# Mutating an antibody Fv against NADH dehydrogenase [ubiquinone] 1 alpha subcomplex subunit 2

Target sequence: MGITLFRLASFTPKLKELRIILDPKGDTSKGVREYVERFYPNLKKSNPDLPILVRECSGVQPRLYARYGNGKEVSLSLANHAAPDIHKNLEAVGK

Starting Fv, numbered sequentially along each chain: VH: QVQLVQSGAEVKKPGASVKVSCKASGYDFTFYSMHWVRQAPGQGLEWMGYIDPDDGSTKYNEKFRGKATMTSDTSASTAYMELSSLRSDDTAVYYCARDLIGTLYLPYWGQGTTVTVSS VL: DIVMTQSPSTLSASVGDRVTITCKASQDIIDELAWYQQKPGKAPKLLISDANKLQSGVPSRFSGSGSGTEFTLTISSLQPDDFATYFCQQDYNQPATFGQGTKLEIK

Backbone model:
């Protein structure tokens, strides 16, 4: 995926924290591992004050968690998704 | 089209329990939270909480903790809300409603389920 | 909990009138306020989110304004379909809370 195919807008200021949980070796986390390598640097650059926590746990099914200023938390499975699809999920969470 | 269809009206005696269902269609059931809102006769709206169908996690308005239990069945695209130890002041219309990601705004509502608690 | 107070509780008006309903929050909620319309026997309908963002399919005679603690819903030219009860709701903090409602009646 080439860098010229997307431009990250700043996420809504209502979003207060993102957490990505993944397995460093498991097959269901292959897409999210690729996503972190390819997209995370630009995501963090576009949102420098947003805490984005990546945690590795053996045997875990990968998930995305988002916490908002109103206290709402959203949880989405990332298992078996390709990196571009994971990016679409993060964009939806940050709208 | 997003559609939320709730179970029918219930008449219960004090001390009983009731379980209201809300069947969702027209969207990915696991992608959005399902909220429950109460409206007592002639009264305003009270937010009861929500469930995230993706992982089963819940948030309750503290007023309804211990009274309401929210669950979901992802294979049936259905959310449930159970009220326990019913009292006459639990008489109300109970709505399910779907939010937008990250908000408590409710653009889609079920038709409501009337629960009547009387001796 | 954030208390939402609407005024007036009841408003009598005629078709063609311009009407304004006010909602006050007990603390600063920035712009995190929605307006709902509810007709008897029906579920509420979301009209406006984030103080002034009109929902799809909602007539343009509805508009919202305000920020901080004071918000208004305006109907620029009242139509017969607009006689209903209106609720505000804050999105700023849990629990979500609604105003007590404003009943808009035919004069």
């Amino acid at each position: 995926m080439g860098i010229t195919l997307f431009r990250l807008a700043s996420f809504t200021p209502k979003l207060k924290e993102l957490r990505i949980i993944l397995d460093p070796k498991g097959d269901t986390s292959k897409g999210v591992r690729e996503y972190v390598e390819r997209f995370y640097p630009n995501l963090k650059k576009s949102n420098p004050d947003l805490p984005i926590l990546v945690r590795e746990c053996s045997g875990v099914q990968p998930r995305l968690y988002a916490r908002y200023g109103n206290g709402k938390e959203v949880s989405l499975s990332l298992a078996n998704h390709a990196a571009p699809d994971i990016h679409k999920n993060l964009e939806a969470v940050g709208k | 089209q997003v559609q939320l269809v709730q179970s029918g009206a219930e008449v219960k005696k004090p001390g009983a329990s009731v379980k209201v269902s809300c069947k969702a269609s027209g969207y990915d059931f696991t992608f959005y939270s399902m909220h429950w809102v109460r409206q007592a006769p002639g009264q305003g709206l009270e937010w009861m909480g929500y469930i995230d169908p993706d992982d089963g996690s819940t948030k309750y308005n503290e007023k309804f903790r211990g009274k309401a239990t929210m669950t979901s069945d992802t294979s049936a695209s259905t959310a449930y809300m159970e009220l326990s130890s019913l009292r006459s002041d639990d008489t109300a219309v109970y709505y399910c409603a779907r939010d937008l990601i990250g908000t408590l705004y409710l653009p889609y509502w079920g038709q409501g389920t009337t629960v009547t608690v009387s001796s | 909990d954030i208390v939402m107070t609407q005024s007036p509780s009841t408003l009598s008006a005629s078709v063609g009138d311009r009407v304004t309903i006010t909602c006050k929050a007990s603390q600063d909620i920035i712009d995190e306020l929605a307006w709902y319309q509810q007709k008897p026997g029906k579920a509420p309908k979301l009209l406006i989110s984030d103080a002034n963002k009109l929902q799809s399919g909602v007539p343009s005679r509805f508009s919202g304004s305000g920020s901080g603690t004071e918000f208004t819903l305006t109907i620029s030219s009242l139509q017969p379909d607009d006689f209903a009860t209106y609720f505000c709701q804050q999105d700023y903090n849990q629990p979500a809370t609604f105003g007590q409602g404003t009943k808009l009646e035919i004069k």

Every structure and binding outcome described here is a computational prediction, not a measurement.

## Step 1: Light-chain D91P

The modeling suggests that light-chain D91P greatly loosens binding compared with the starting design. D91 hydrogen-bonds to target N70 through both its backbone and its side chain. Proline has no polar side chain or backbone NH, and it constrains the loop, so it probably disrupts this arrangement. The variant yields no reliable pose in which to check that, and the starting design remains the current lead.

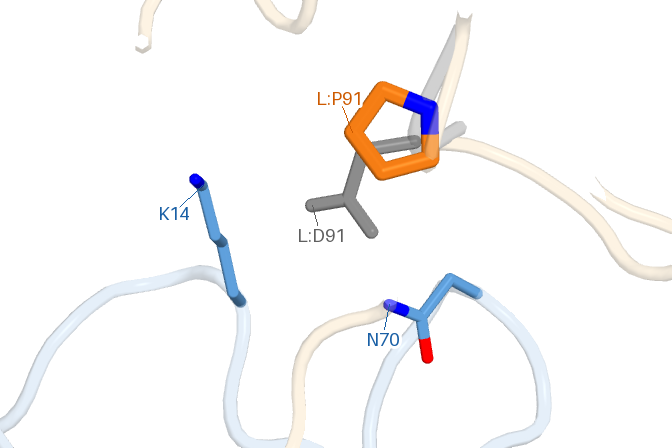
Light-chain D91P laid onto the earlier design's pose near target K14 and N70, with the old side chain gray, the new one orange and target residues blue. These views use one predicted model apiece and draw its polar contacts as dashes; the discussion ignores those that don't recur across predictions.

## Step 2: Heavy-chain D52N

With heavy-chain D52N, predicted affinity increases relative to the current lead. In CDR-H2, D52 hydrogen-bonds to the backbone of target S75, whereas N52 only grazes target K72 and E73. These contacts do not explain the gain, though removing a negative charge near the acidic E73 may help. D52N is carried forward.

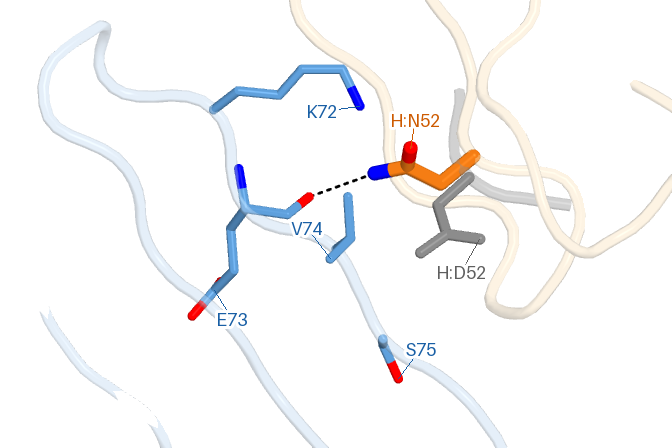
Heavy-chain D52N with target K72, E73, V74 and S75.

## Step 3: Heavy-chain D54S

Adding heavy-chain D54S gives a variant expected to bind more tightly than the current lead. D54 forms a salt bridge with target R63. The smaller serine hydrogen-bonds to both R63 and the backbone of target S75, and neighboring heavy-chain D55 gains a hydrogen bond to S75. A network of short polar side chains seems to suit these target strands better than the charge pair does. D54S joins the lead.

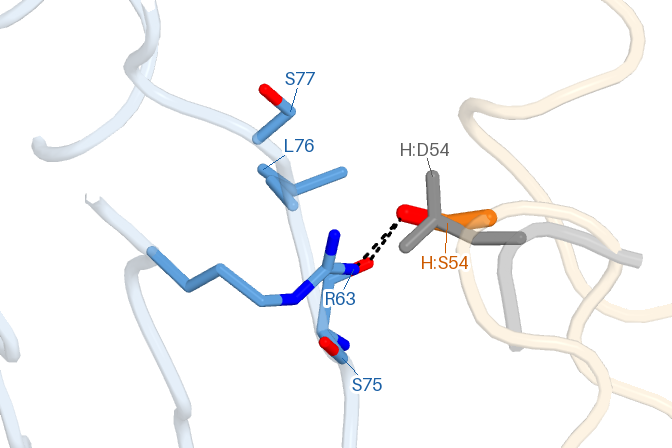
Heavy-chain D54S with target R63, S75, L76 and S77.

## Step 4: Heavy-chain S54Q with light-chain Y92M/Q94Y

Applied together, heavy-chain S54Q and light-chain Y92M/Q94Y are predicted to be highly detrimental to binding. In the current lead, heavy-chain S54 bonds to target R63 and S75, light-chain Y92 brushes target G69 and N70, and light-chain Q94 bonds to the backbone of target N70 and G71. The variant cannot be placed on the target with confidence. Larger side chains at two hydrogen-bonding positions may crowd the interface, but no single mutation can be blamed. All three are dropped.

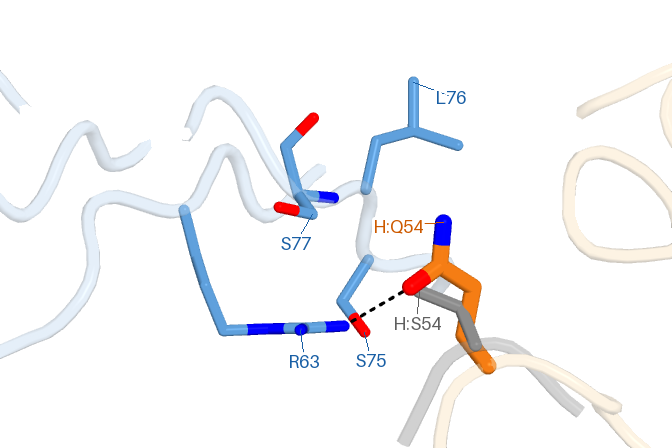
Heavy-chain S54Q with target R63, S75, L76 and S77.

## Step 5: Light-chain Q94L

For light-chain Q94L, predicted binding is essentially flat. Glutamine at this CDR-L3 position hydrogen-bonds to the backbone of target N70 and G71. Leucine instead rests against G71 and makes a backbone-to-backbone bond with N70, while heavy-chain D55 loses its bond to target S75. The new contacts apparently offset the lost ones, and the current lead keeps Q94.

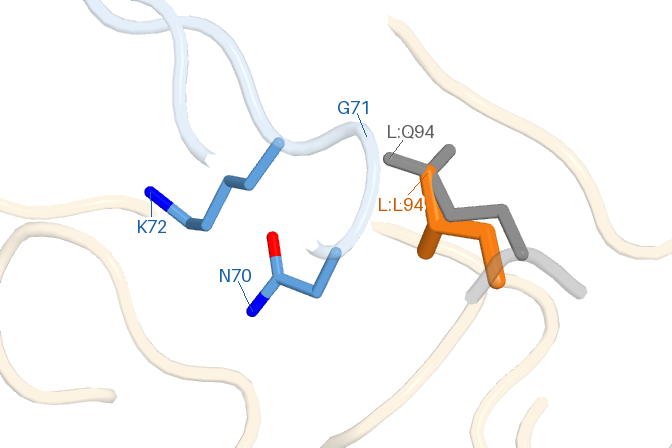
Light-chain Q94L with target N70, G71 and K72.

## Step 6: Light-chain N93D

The modeled complex suggests that light-chain N93D leaves binding about the same as in the current lead. Both asparagine and aspartate only skim target N70, which may be why the added charge matters little. Light-chain E32 loses a salt bridge with target K14 at no evident net cost. The mutation is not adopted in this step.

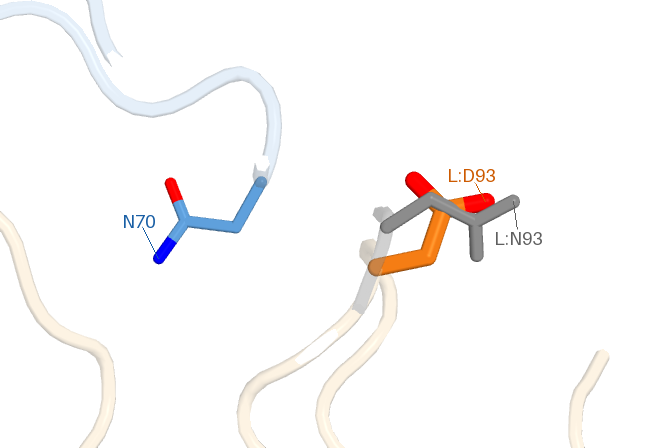
Light-chain N93D with target N70.

## Step 7: Heavy-chain Y50Q

With heavy-chain Y50Q, computed affinity falls sharply relative to the current lead. Y50 in CDR-H2 lies against target K72, the lysine that heavy-chain S33 and D99 also engage in the starting design. An aromatic ring offers a broad surface for lysine's long side chain, which glutamine probably cannot replace. No trustworthy pose emerges for the variant, and Y50 stays.

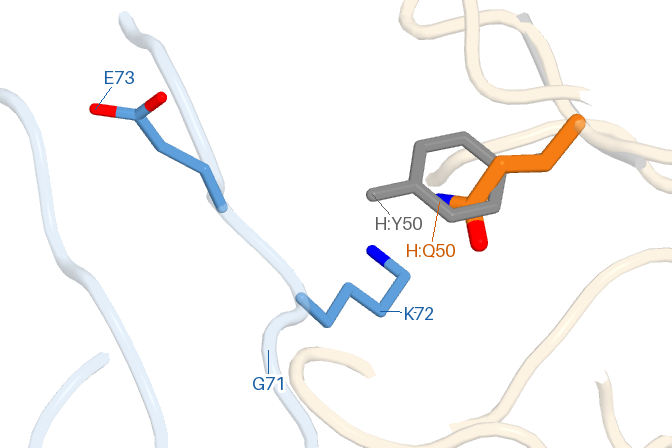
Heavy-chain Y50Q laid onto the earlier design's pose near target G71, K72 and E73.

## Step 8: Heavy-chain G102Y

Taken alone, heavy-chain G102Y is expected to make binding much weaker than in the current lead. The tyrosine keeps the backbone hydrogen bond that this CDR-H3 glycine makes to target N70 and adds packing against target K14, Y68 and K95. Heavy-chain I101 also gains contacts with target K72 and A92, while light-chain D91 loses its backbone bond to N70.

The contacts alone do not account for so large a drop. The loop may need glycine's flexibility, or the bulky ring may disturb the light chain's hold on N70. G102 stays, showing that more contacts need not mean a better design.

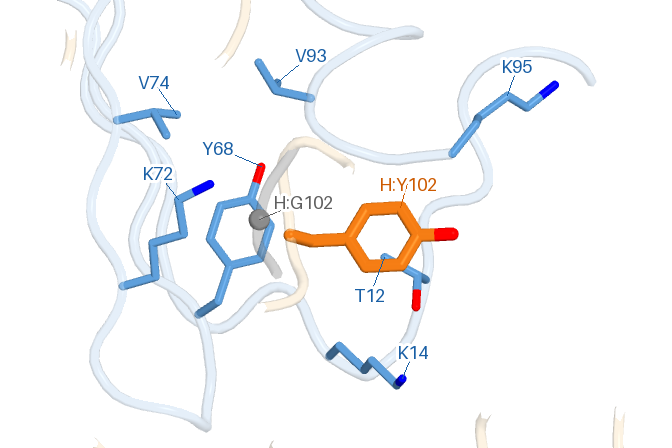
Heavy-chain G102Y with target residues including K14, Y68, K72 and K95.

## Step 9: Heavy-chain D55H

The prediction for heavy-chain D55H is that binding goes down. D55 hydrogen-bonds to target S75, whereas histidine makes only glancing contact with S75 and target R63. The lost bond is a likely cause, and a small acidic group may also sit better than a ring near the arginine. The current lead retains D55.

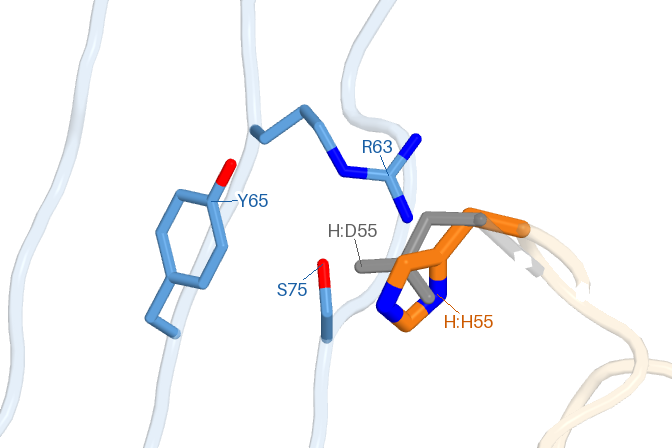
Heavy-chain D55H with target R63, Y65 and S75.

## Step 10: Heavy-chain T30Y with light-chain I30K/N93D

The modeled complex suggests that heavy-chain T30Y with light-chain I30K/N93D tightens binding versus the current lead. In CDR-H1, T30 hardly reaches target L76, but tyrosine packs against it and hydrogen-bonds to the backbone of target S77. Light-chain position 30 has no stable target contact before or after, and light-chain position 93 still only skims target N70.

Elsewhere, heavy-chain N52 gains packing with target V74, heavy-chain T103 meets target K14, and heavy-chain D55 bonds to the target S75 backbone. Heavy-chain S54 loses its bond to target R63, while heavy-chain I101 and light-chain E32 lose packing with V74 and K14, respectively. The tyrosine makes the clearest new contacts, but this step cannot separate the three mutations. All are carried forward.

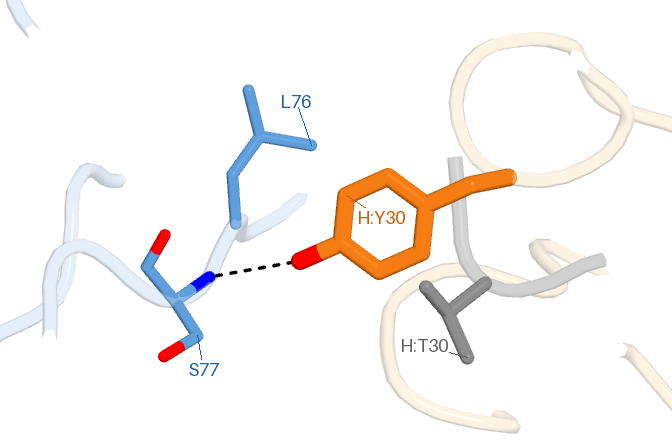
Heavy-chain T30Y with target L76 and S77.

## Step 11: Light-chain E32D

With light-chain E32D, predicted affinity roughly matches the current lead. Either acid at this CDR-L1 position forms a salt bridge with target K14, perhaps because the flexible lysine adjusts to the shorter side chain. Heavy-chain I101 gains packing against target A92 without a clear benefit. The lead keeps E32.

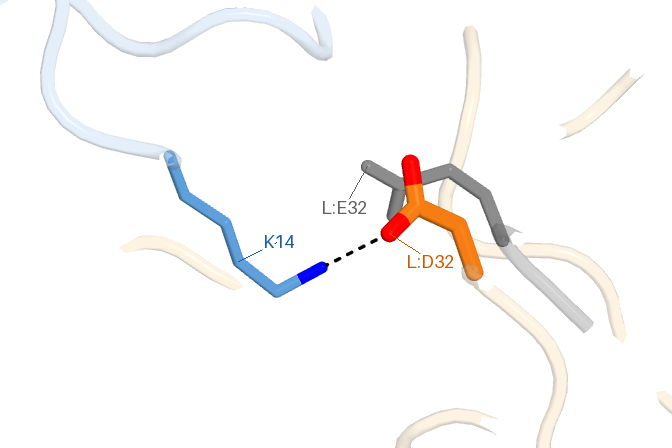
Light-chain E32D with target K14.

## Step 12: Heavy-chain I101V

The heavy-chain I101V variant is expected to bind more tightly than the current lead. Both side chains reach from CDR-H3 to pack against V93 on a target helix, so the contacts leave the gain unexplained. Valine keeps the branched, hydrophobic character with one carbon fewer and may simply fit more easily. I101V joins the lead.

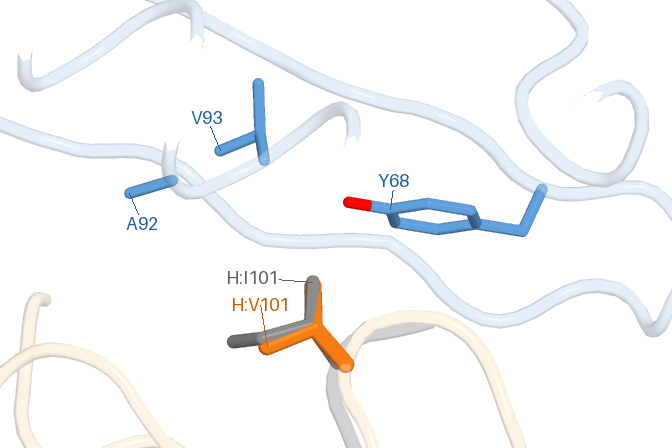
Heavy-chain I101V with target Y68, A92 and V93.

## Step 13: Light-chain Y92F

Applied to the current lead, light-chain Y92F is predicted to be about neutral for binding. With or without its hydroxyl, the ring only brushes target G69 and N70, which suggests that the hydroxyl contributes little. Y92 stays.

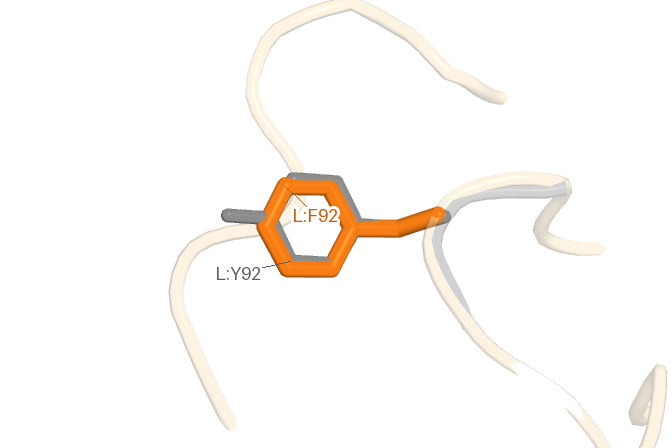
Light-chain Y92F, with no target residue close enough to be drawn.

## Step 14: Heavy-chain Y30T

For the reversion heavy-chain Y30T, predicted binding is down. Threonine gives up the bond to the target S77 backbone and most of the contact with target L76. Heavy-chain Y32, N52 and D55 also lose contacts with target K95, V74 and the S75 backbone, respectively. Contacts regained by heavy-chain S54 and light-chain E32 and D91 apparently do not compensate.

Because light-chain I30K/N93D remains in place, this step isolates a contribution from the tyrosine. The current lead keeps Y30.

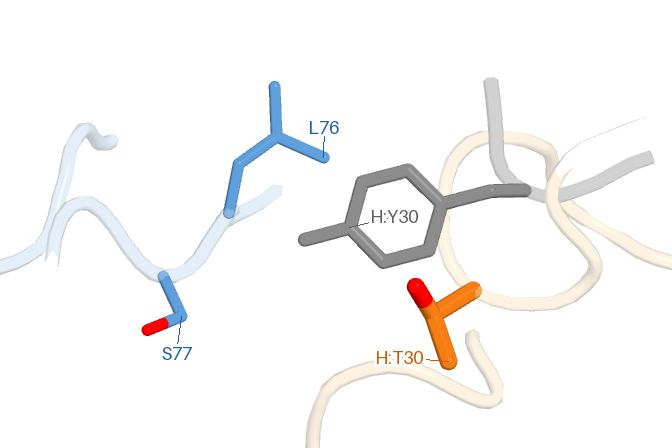
Heavy-chain Y30T with target L76 and S77.

## Step 15: Light-chain Q94M

The modeled complex suggests that light-chain Q94M makes little difference to binding versus the current lead. Methionine trades glutamine's hydrogen bonds to the backbone of target N70 and G71 for packing against target G71 and K72. As with leucine, nonpolar contact seems able to stand in for the polar bonds without improving on them. Q94 is retained.

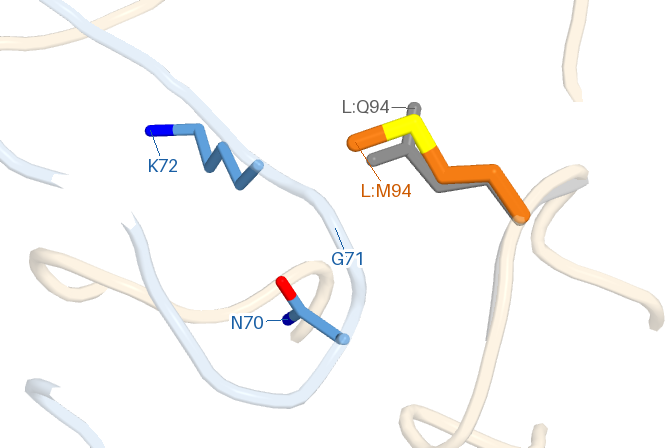
Light-chain Q94M with target N70, G71 and K72.

## The final design

The best design is the one from step 12, carrying heavy-chain T30Y/D52N/D54S/I101V and light-chain I30K/N93D. It is predicted to bind far better than the starting Fv, and its interface is modeled with confidence.

Final sequence: VH: QVQLVQSGAEVKKPGASVKVSCKASGYDFYFYSMHWVRQAPGQGLEWMGYINPSDGSTKYNEKFRGKATMTSDTSASTAYMELSSLRSDDTAVYYCARDLVGTLYLPYWGQGTTVTVSS VL: DIVMTQSPSTLSASVGDRVTITCKASQDIKDELAWYQQKPGKAPKLLISDANKLQSGVPSRFSGSGSGTEFTLTISSLQPDDFATYFCQQDYDQPATFGQGTKLEIK

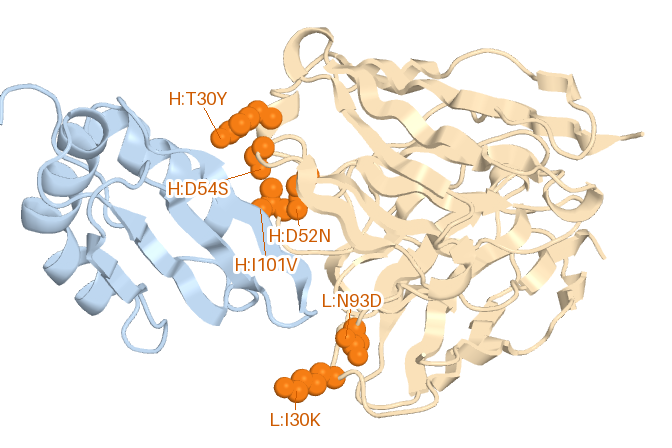
The whole final complex, with the target pale blue, the binder pale orange and the side chains that differ from the start as orange spheres.

## What this target wants from a binder

The predictions favor a binder that surrounds two target lysines. K72 is met by an aromatic ring, a hydroxyl and an acid from heavy-chain Y50, S33 and D99. K14 pairs with acids at light-chain positions 32, 50 and 91, and either aspartate or glutamate serves at 32. Nearby, target N70 takes hydrogen bonds from heavy-chain G102 and light-chain D91 and Q94.

Along the target strand from E73 to S77, the models prefer compact polar side chains in CDR-H2: neutral N52 and S54, with an acid kept at 55. Heavy-chain Y30 and F31 supply aromatic packing against target L76, and valine is preferred to isoleucine at heavy-chain 101, facing target V93.

The light chain tolerates phenylalanine at 92, aspartate at 93, and leucine or methionine at 94, with no predicted gain from any one alone. The predictions argue against proline at light-chain 91, glutamine at heavy-chain 50, histidine at heavy-chain 55, a bulky ring at heavy-chain 102, and the combination of heavy-chain S54Q with light-chain Y92M/Q94Y.